# Side-chain replacements in a minibinder against a DUF5329 protein

The target is a bacterial DUF5329 domain-containing protein.

Target sequence: MNPFLKLCLFLLLAGFGVQTQAATEVRNEARDIEALIQTVAHLQGATFLRNGSEYTAVKAAEHLRLKWKNAGSRVKTAEQFIDYCATRSSMSGETYRIRLVDGKTVDSAVFLRARLKELRGAPATARPATR

Starting binder: DETLFKVKQIVVEFEPDPGAGASPKARERIYRKFLRQLERAAKKLPKKEAKKVEKTIEKLKNPNLTPEERLKLLKKIFKQFKKVLSQ

Backbone model:
Amino acid sequence: MNPFLKLCLFLLLAGFGVQTQAATEVRNEARDIEALIQTVAHLQGATFLRNGSEYTAVKAAEHLRLKWKNAGSRVKTAEQFIDYCATRSSMSGETYRIRLVDGKTVDSAVFLRARLKELRGAPATARPATR
Amino acid sequence: DETLFKVKQIVVEFEPDPGAGASPKARERIYRKFLRQLERAAKKLPKKEAKKVEKTIEKLKNPNLTPEERLKLLKKIFKQFKKVLSQ
Repeated sequence: MNPFLKLCLFLLLAGFGVQTQAATEVRNEARDIEALIQTVAHLQGATFLRNGSEYTAVKAAEHLRLKWKNAGSRVKTAEQFIDYCATRSSMSGETYRIRLVDGKTVDSAVFLRARLKELRGAPATARPATR
Repeated sequence: DETLFKVKQIVVEFEPDPGAGASPKARERIYRKFLRQLERAAKKLPKKEAKKVEKTIEKLKNPNLTPEERLKLLKKIFKQFKKVLSQ
């Protein structure tokens, strides 16, 4: 590994200010991810469909938390959390789905993206704090 | 590190006692597809370590394994990948 490459990567993160001011964004991202997991945990009566099996809301939230912990630094944003942890099975490639109490079945990713939008409102850009 | 991430995510997804409505046939089919993905990933490891992982994958092909035995072997595979890829 070239030491210059390590230094350049560090400067990219710090030099945009959005990543330094992203300390605020990073705090918001983790808070948003936690809120998404809690939304799942408290979705009473919903059935979570994964790999041909059905799971309770509590079990689904535990699963998401484990996938988030596993993803580590790969997940820096709530959008990445949804993409990497909540969209589809790594085993089957099949999308995760939620059967709501009214009987409607939706993709977990669609449901969580809508919830994230509620938590944040529509962002003006991906990095609004940039120059 | 993409390989390690995929392997760990698969281990997290494996359930020894799946929830209600589980189809054994569908689950076994998904499991075999996953084993093929592990074999392809193992070929990306150095030859010595690839051979260790492939040996563990062969054990995972045994249809008589209990779910607990399968989970132990899957965790072993994750540790084998982690040893090589996190160095």

All structures and binding outcomes here are computer predictions, not measurements.

## The binder's first and second helices

Within the binder, replacing V12N and Y31A together decreases predicted affinity for the target. V12 lies in helix 1 and Y31 in helix 2. Neither the start nor this variant can be placed reliably on the target, so there are no contacts to compare, and we cannot separate the two effects.

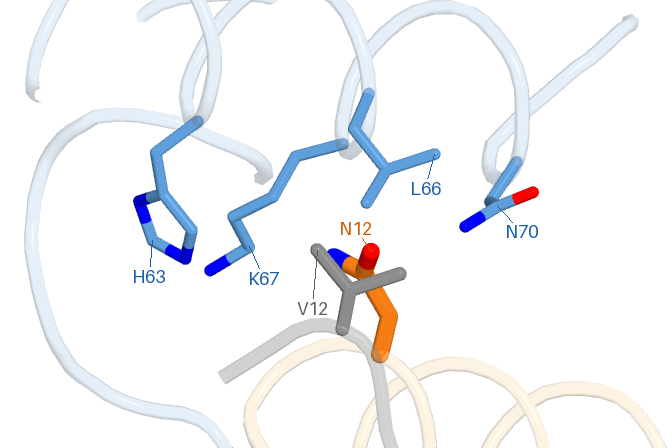
V12N, with the old side chain gray, the new one orange, and target H63, L66, K67 and N70 blue. Dashes in these pictures mark polar contacts in a single prediction; the text goes by what most predictions agree on, which may be fewer bonds.

With Q37L, in helix 2, the binder's modelled hold on the target loosens. The docking is still uncertain, so the structure offers no explanation. The start remains the running best.

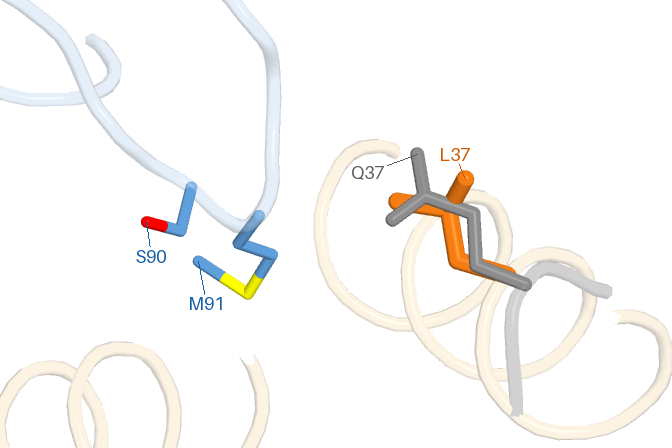
Q37L beside target S90 and M91.

Versus the running best, the variant with K8Q and V12Y is predicted to be the weaker binder. Helix 1 gives up a positive charge and gains a bulky ring, but without a dependable pose we cannot say which matters.

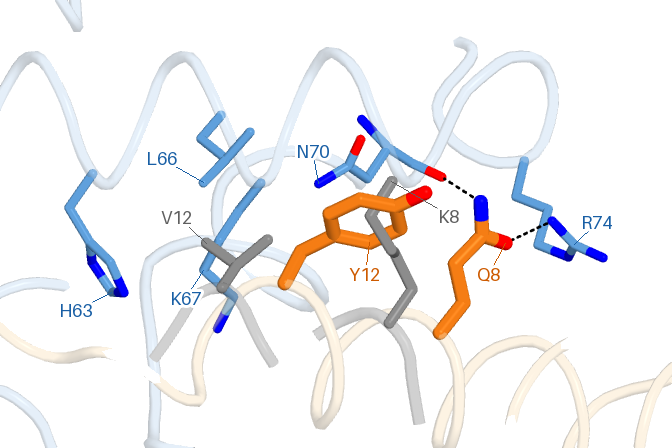
K8Q and V12Y with target H63, L66, K67, N70 and R74.

The next replacement is Q37R, and the computed verdict is strongly stabilizing for binding. The binder now takes a well-defined position, with R37 lying against M91 and S92 in a target loop. Since leucine fares worse than glutamine here, hydrophobicity alone seems insufficient. Arginine's reach probably helps, offering an aliphatic stem for packing and a tip comfortable in polar surroundings. Q37R is carried forward.

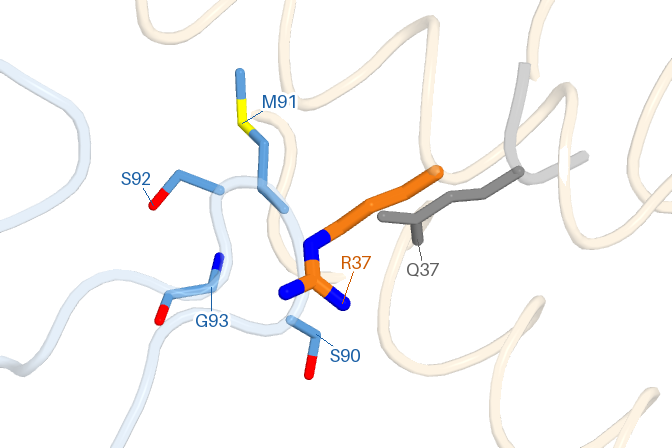
Q37R with target S90, M91, S92 and G93.

## Helix 1 and the loop that follows it

The K8G replacement decreases the binder's predicted affinity. K8 rests against target N70, which glycine only grazes. Binder Q9 and V12 gain packing against target K67, and binder E13 trades packing on target N51 and Y96 for S90, while binder E15 loses its hydrogen bond to target Y55. The cost may come from this rearrangement or from glycine's poor fit to a helix.

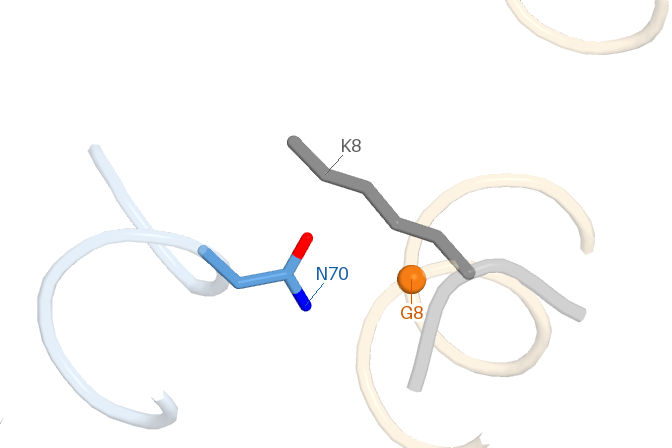
K8G beside target N70.

With V12E, the modelled hold loosens sharply. V12 sits against L66 and N70 on a target helix, whereas the glutamate variant has no reliable placement. Putting a carboxylate against leucine probably costs hydration with little in return.

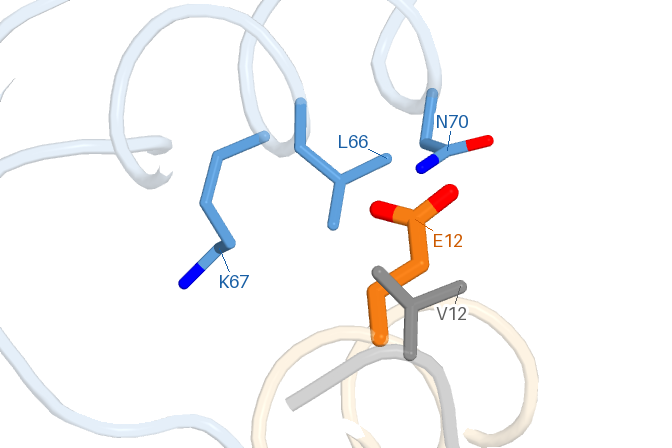
V12E laid onto the earlier design's pose, with target L66, K67 and N70.

Against the running best, the A20L variant is expected to bind far more weakly. A20, in the binder's loop, forms a main-chain hydrogen bond with the backbone of target strand residue E54. With leucine, the whole pose becomes uncertain. Leucine could make the same bond in principle, so I suspect its bulk keeps the backbones apart.

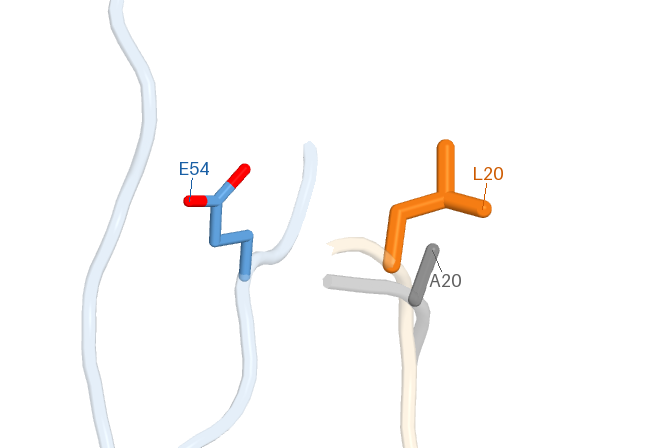
A20L beside target E54.

For F5Y, the prediction is a large destabilization of binding. Either ring lies against target A71 and R74. Binder Q9 and R37 gain hydrogen bonds to the backbone of target K67 and S90, respectively, and binder E13 stops packing against target N51. These changes do not explain so large a loss, though the added hydroxyl may be poorly accommodated.

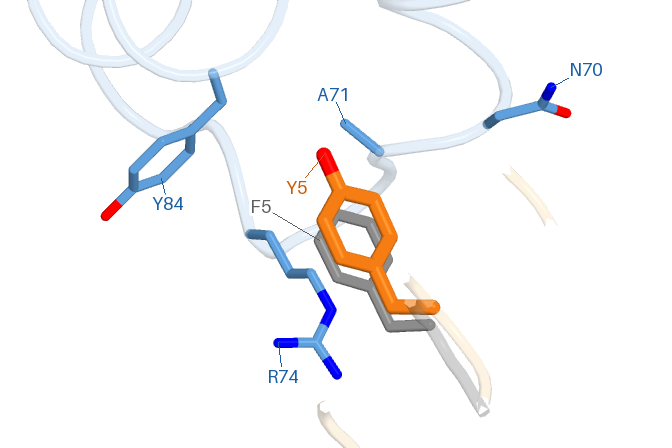
F5Y with target N70, A71, R74 and Y84.

## Around target M91 and N70

In helix 2, F34M increases the binder's predicted affinity. Both side chains pack against target M91, although the backbone hydrogen bond from F34 to that residue is not seen in this variant. Binder I10 now meets M91 too, and binder E13 exchanges contacts with target N51 and H63 for packing on K67 and a hydrogen bond to S89. A flexible methionine may let the helices settle around the target loop better than a rigid ring does. F34M joins Q37R in the running best.

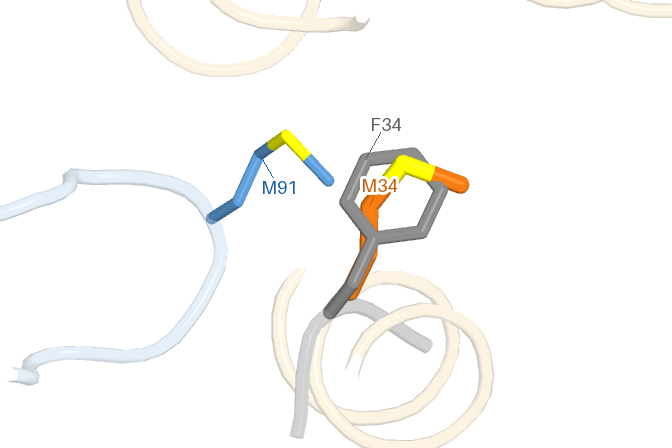
F34M beside target M91.

With K8L, the predicted grip on the target becomes much looser. K8 packs against target N70 and hydrogen bonds to its backbone, while leucine finds no lasting partner. The binder shifts, and its E13 loses a hydrogen bond to target S90. This polar spot seems to offer little to a branched hydrophobic side chain.

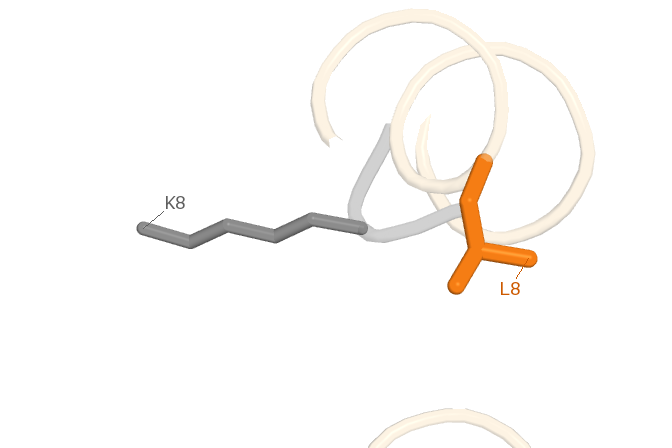
K8L, with the old binder laid onto the new pose and no target residue near enough to draw.

Compared with the running best, the E13N variant is a far weaker binder in the model. From helix 1, E13 forms a salt bridge with target K67, hydrogen bonds to S89, S90 and Y96, and packs against M91. Asparagine keeps M91 and Y96 and bonds to target H63, but loses the rest. The missing negative charge is a likely cause, since an amide cannot replace an ion pair.

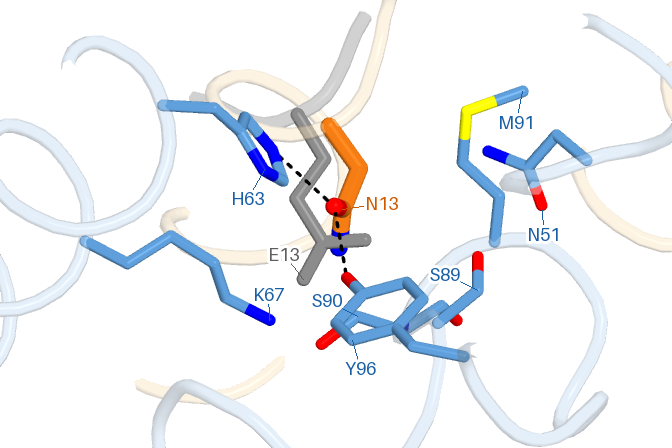
E13N with target N51, H63, K67, S89, S90, M91 and Y96.

## The binder's loop and its flanking helices

The A22L replacement comes out roughly neutral for predicted binding. This loop position moves its packing from target S53 to G52, while binder K8 and E13 shed some contacts. There appears to be room for leucine but no net reward, and alanine stays.

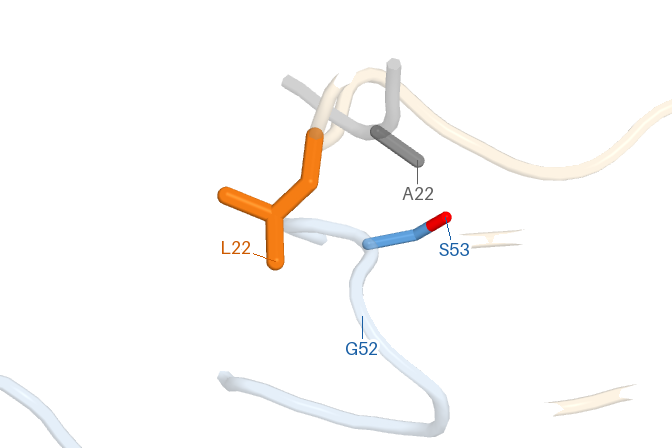
A22L with target G52 and S53.

Back in helix 1, E13S decreases computed affinity. Serine retains only the packing against target M91, apparently too short for the polar network and unable to form a salt bridge with target K67. That again points to the carboxylate, although the contacts do not explain why serine costs less than asparagine.

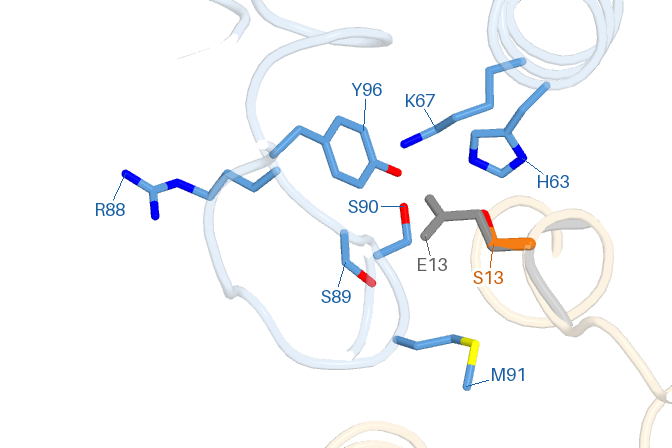
E13S with target H63, K67, S89, S90, M91 and Y96.

With M34R, the binder's expected hold loosens greatly. Where methionine nestles against target M91, arginine leaves the complex without a trustworthy arrangement. Phenylalanine and methionine both support docking, which suggests that this position needs a nonpolar side chain and tolerates charge poorly.

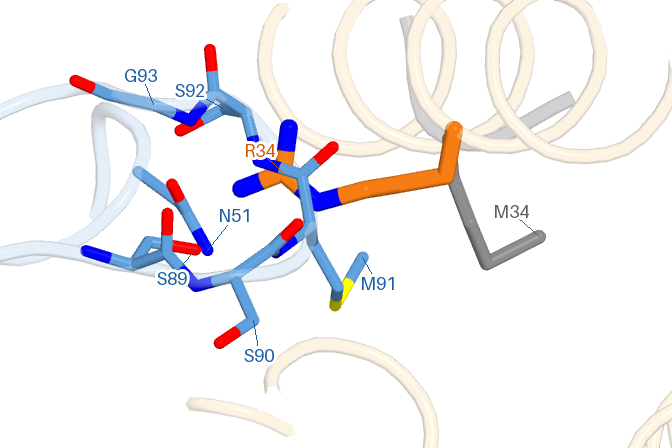
M34R laid onto the earlier design's pose, with target N51 and S89 through G93.

Versus the running best, F5E is predicted to give a much weaker binder. The ring that covers target A71 and R74 is gone, and the pose is no longer well defined. One might expect glutamate to pair with that arginine, but taken with F5Y, the result suggests a preference for a wholly nonpolar surface.

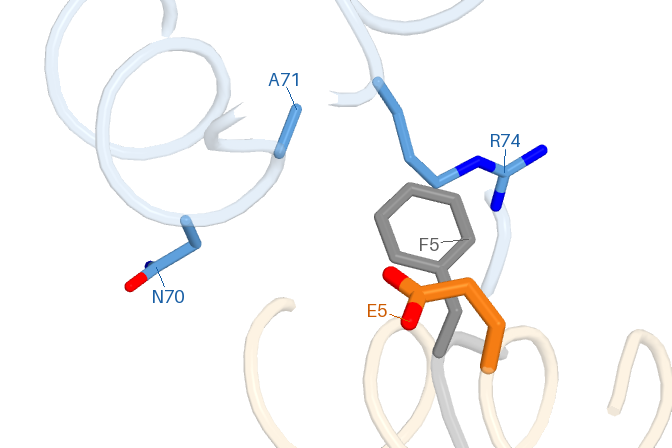
F5E with target N70, A71 and R74.

For P18E, in the loop, the computed verdict is about neutral. Proline just brushes target S53 and Y55, and glutamate brushes only S53, so there is probably little interaction to gain or lose. The running best keeps proline.

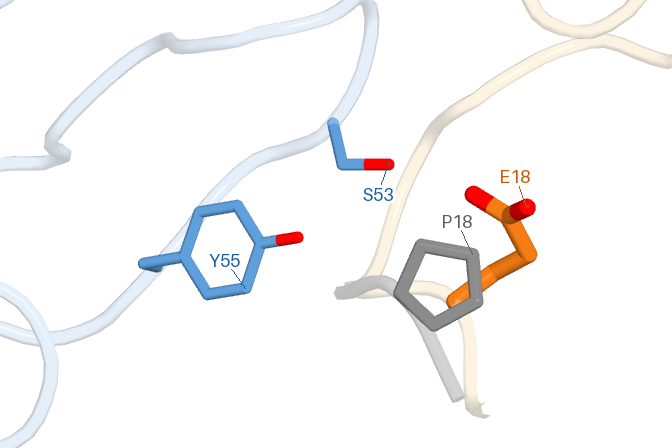
P18E with target S53 and Y55.

## The polar surface around target K67 and R50

Together, K8G and E13D increase the binder's predicted affinity. Glycine gives up the lysine's hydrogen bond and most of its contact with target N70. Aspartate preserves the salt bridge to target K67, the bonds to Y96 and the S90 backbone, and the packing on M91. It also bonds to target N51 and H63 in place of the S89 and S90 side chains. Binder Q9 gains packing and hydrogen bonds with target K67, while binder R37 loses a bond to the target's S90 backbone.

The shorter acid may fit this polar site more closely. K8G alone is unfavorable in an earlier background, but E13D is never tried alone, so the gain belongs to the pair. Both are carried forward.

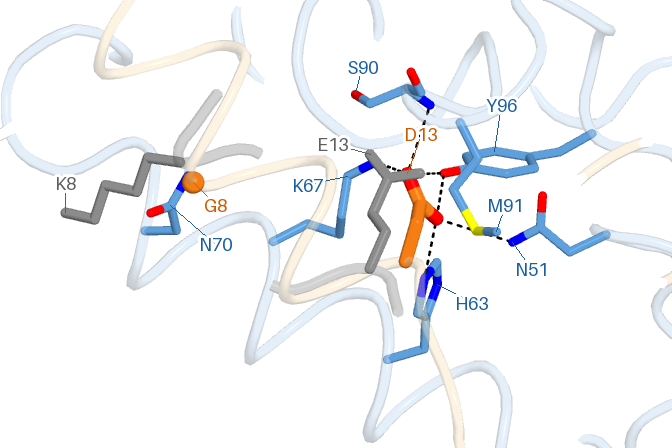
K8G and E13D with target N51, H63, K67, N70, S90, M91 and Y96.

With D13A, the modelled hold slackens severely, and the binder has no reliable position on the target. A methyl group cannot supply the salt bridge to target K67 or the side-chain hydrogen bonds to N51, H63 and Y96. As with asparagine and serine, the likely lesson is that this site needs an acid.

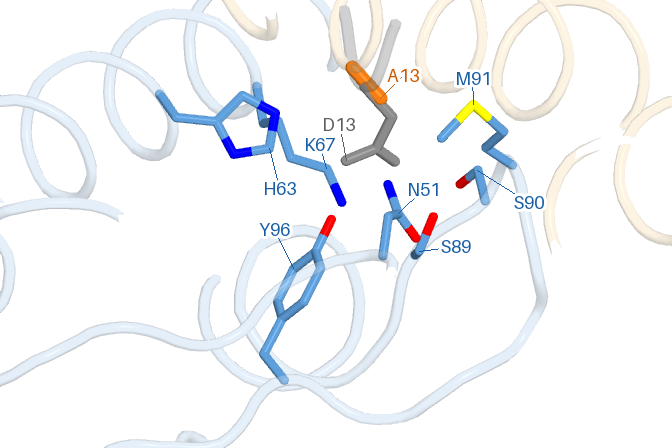
D13A with target N51, H63, K67, S89, S90, M91 and Y96.

Set against the running best, the E15L variant is predicted to bind more weakly. In the binder's loop, E15 forms a salt bridge with target R50 and both packs against and hydrogen bonds to Y55. Leucine makes only a bond from its backbone to R50. Binder Q9 also redirects its hydrogen bonds from target K67 to N70 and Y84, and binder D13 loses one to target N51 while its backbone gains one to R50. These additions apparently cannot make up for the carboxylate, and E15 stays.

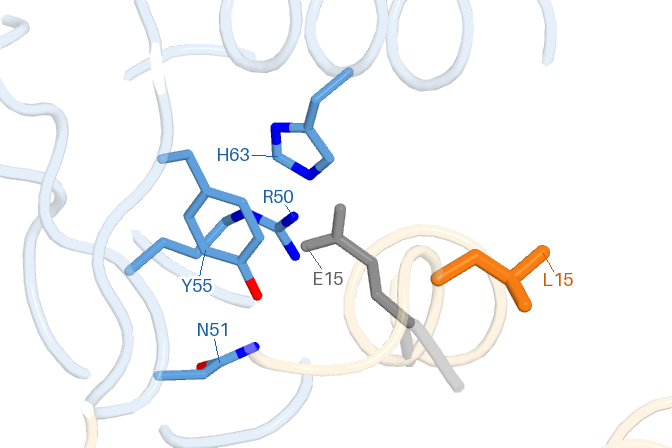
E15L with target R50, N51, Y55 and H63.

## The interface as a whole

The best design overall carries K8G, E13D, F34M and Q37R. It is predicted to bind far better than the start, with a confidently modelled interface.

Final binder: DETLFKVGQIVVDFEPDPGAGASPKARERIYRKMLRRLERAAKKLPKKEAKKVEKTIEKLKNPNLTPEERLKLLKKIFKQFKKVLSQ

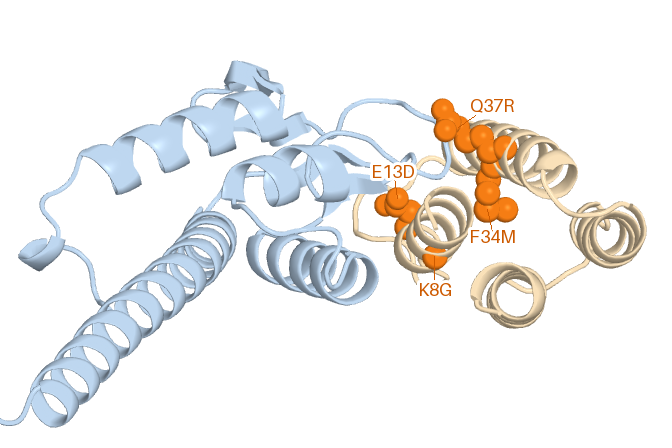
The final complex, with the target pale blue, the binder pale orange, and side chains that differ from the start as orange spheres.

On helix 1, the predictions favor nonpolar packing beside an acidic anchor. Binder F5 lies against target A71, R74 and Y84, and binder V12 against target L66 and K67, with binder Q9 also bonding to K67. Position 13 needs a carboxylate to pair with target K67 amid hydrogen-bonding partners, and does best as aspartate in combination with G8.

In the binder's loop, they favor glutamate at 15 for target R50 and Y55, and a small residue at 20, where the backbone pairs with target E54. Positions 18 and 22 tolerate the replacements tried.

On helix 2, they favor a flexible nonpolar residue at 34 against target M91, and arginine at 37 across target M91 and S92. Binder I30 adds packing there, and binder R29 and K33 form salt bridges with target E94, though no variant tests these.

The predictions argue against charge at binder positions 5, 12 and 34, a ring hydroxyl at 5, leucine at 8, 20 or 37, and removal of the acid at 13 or 15.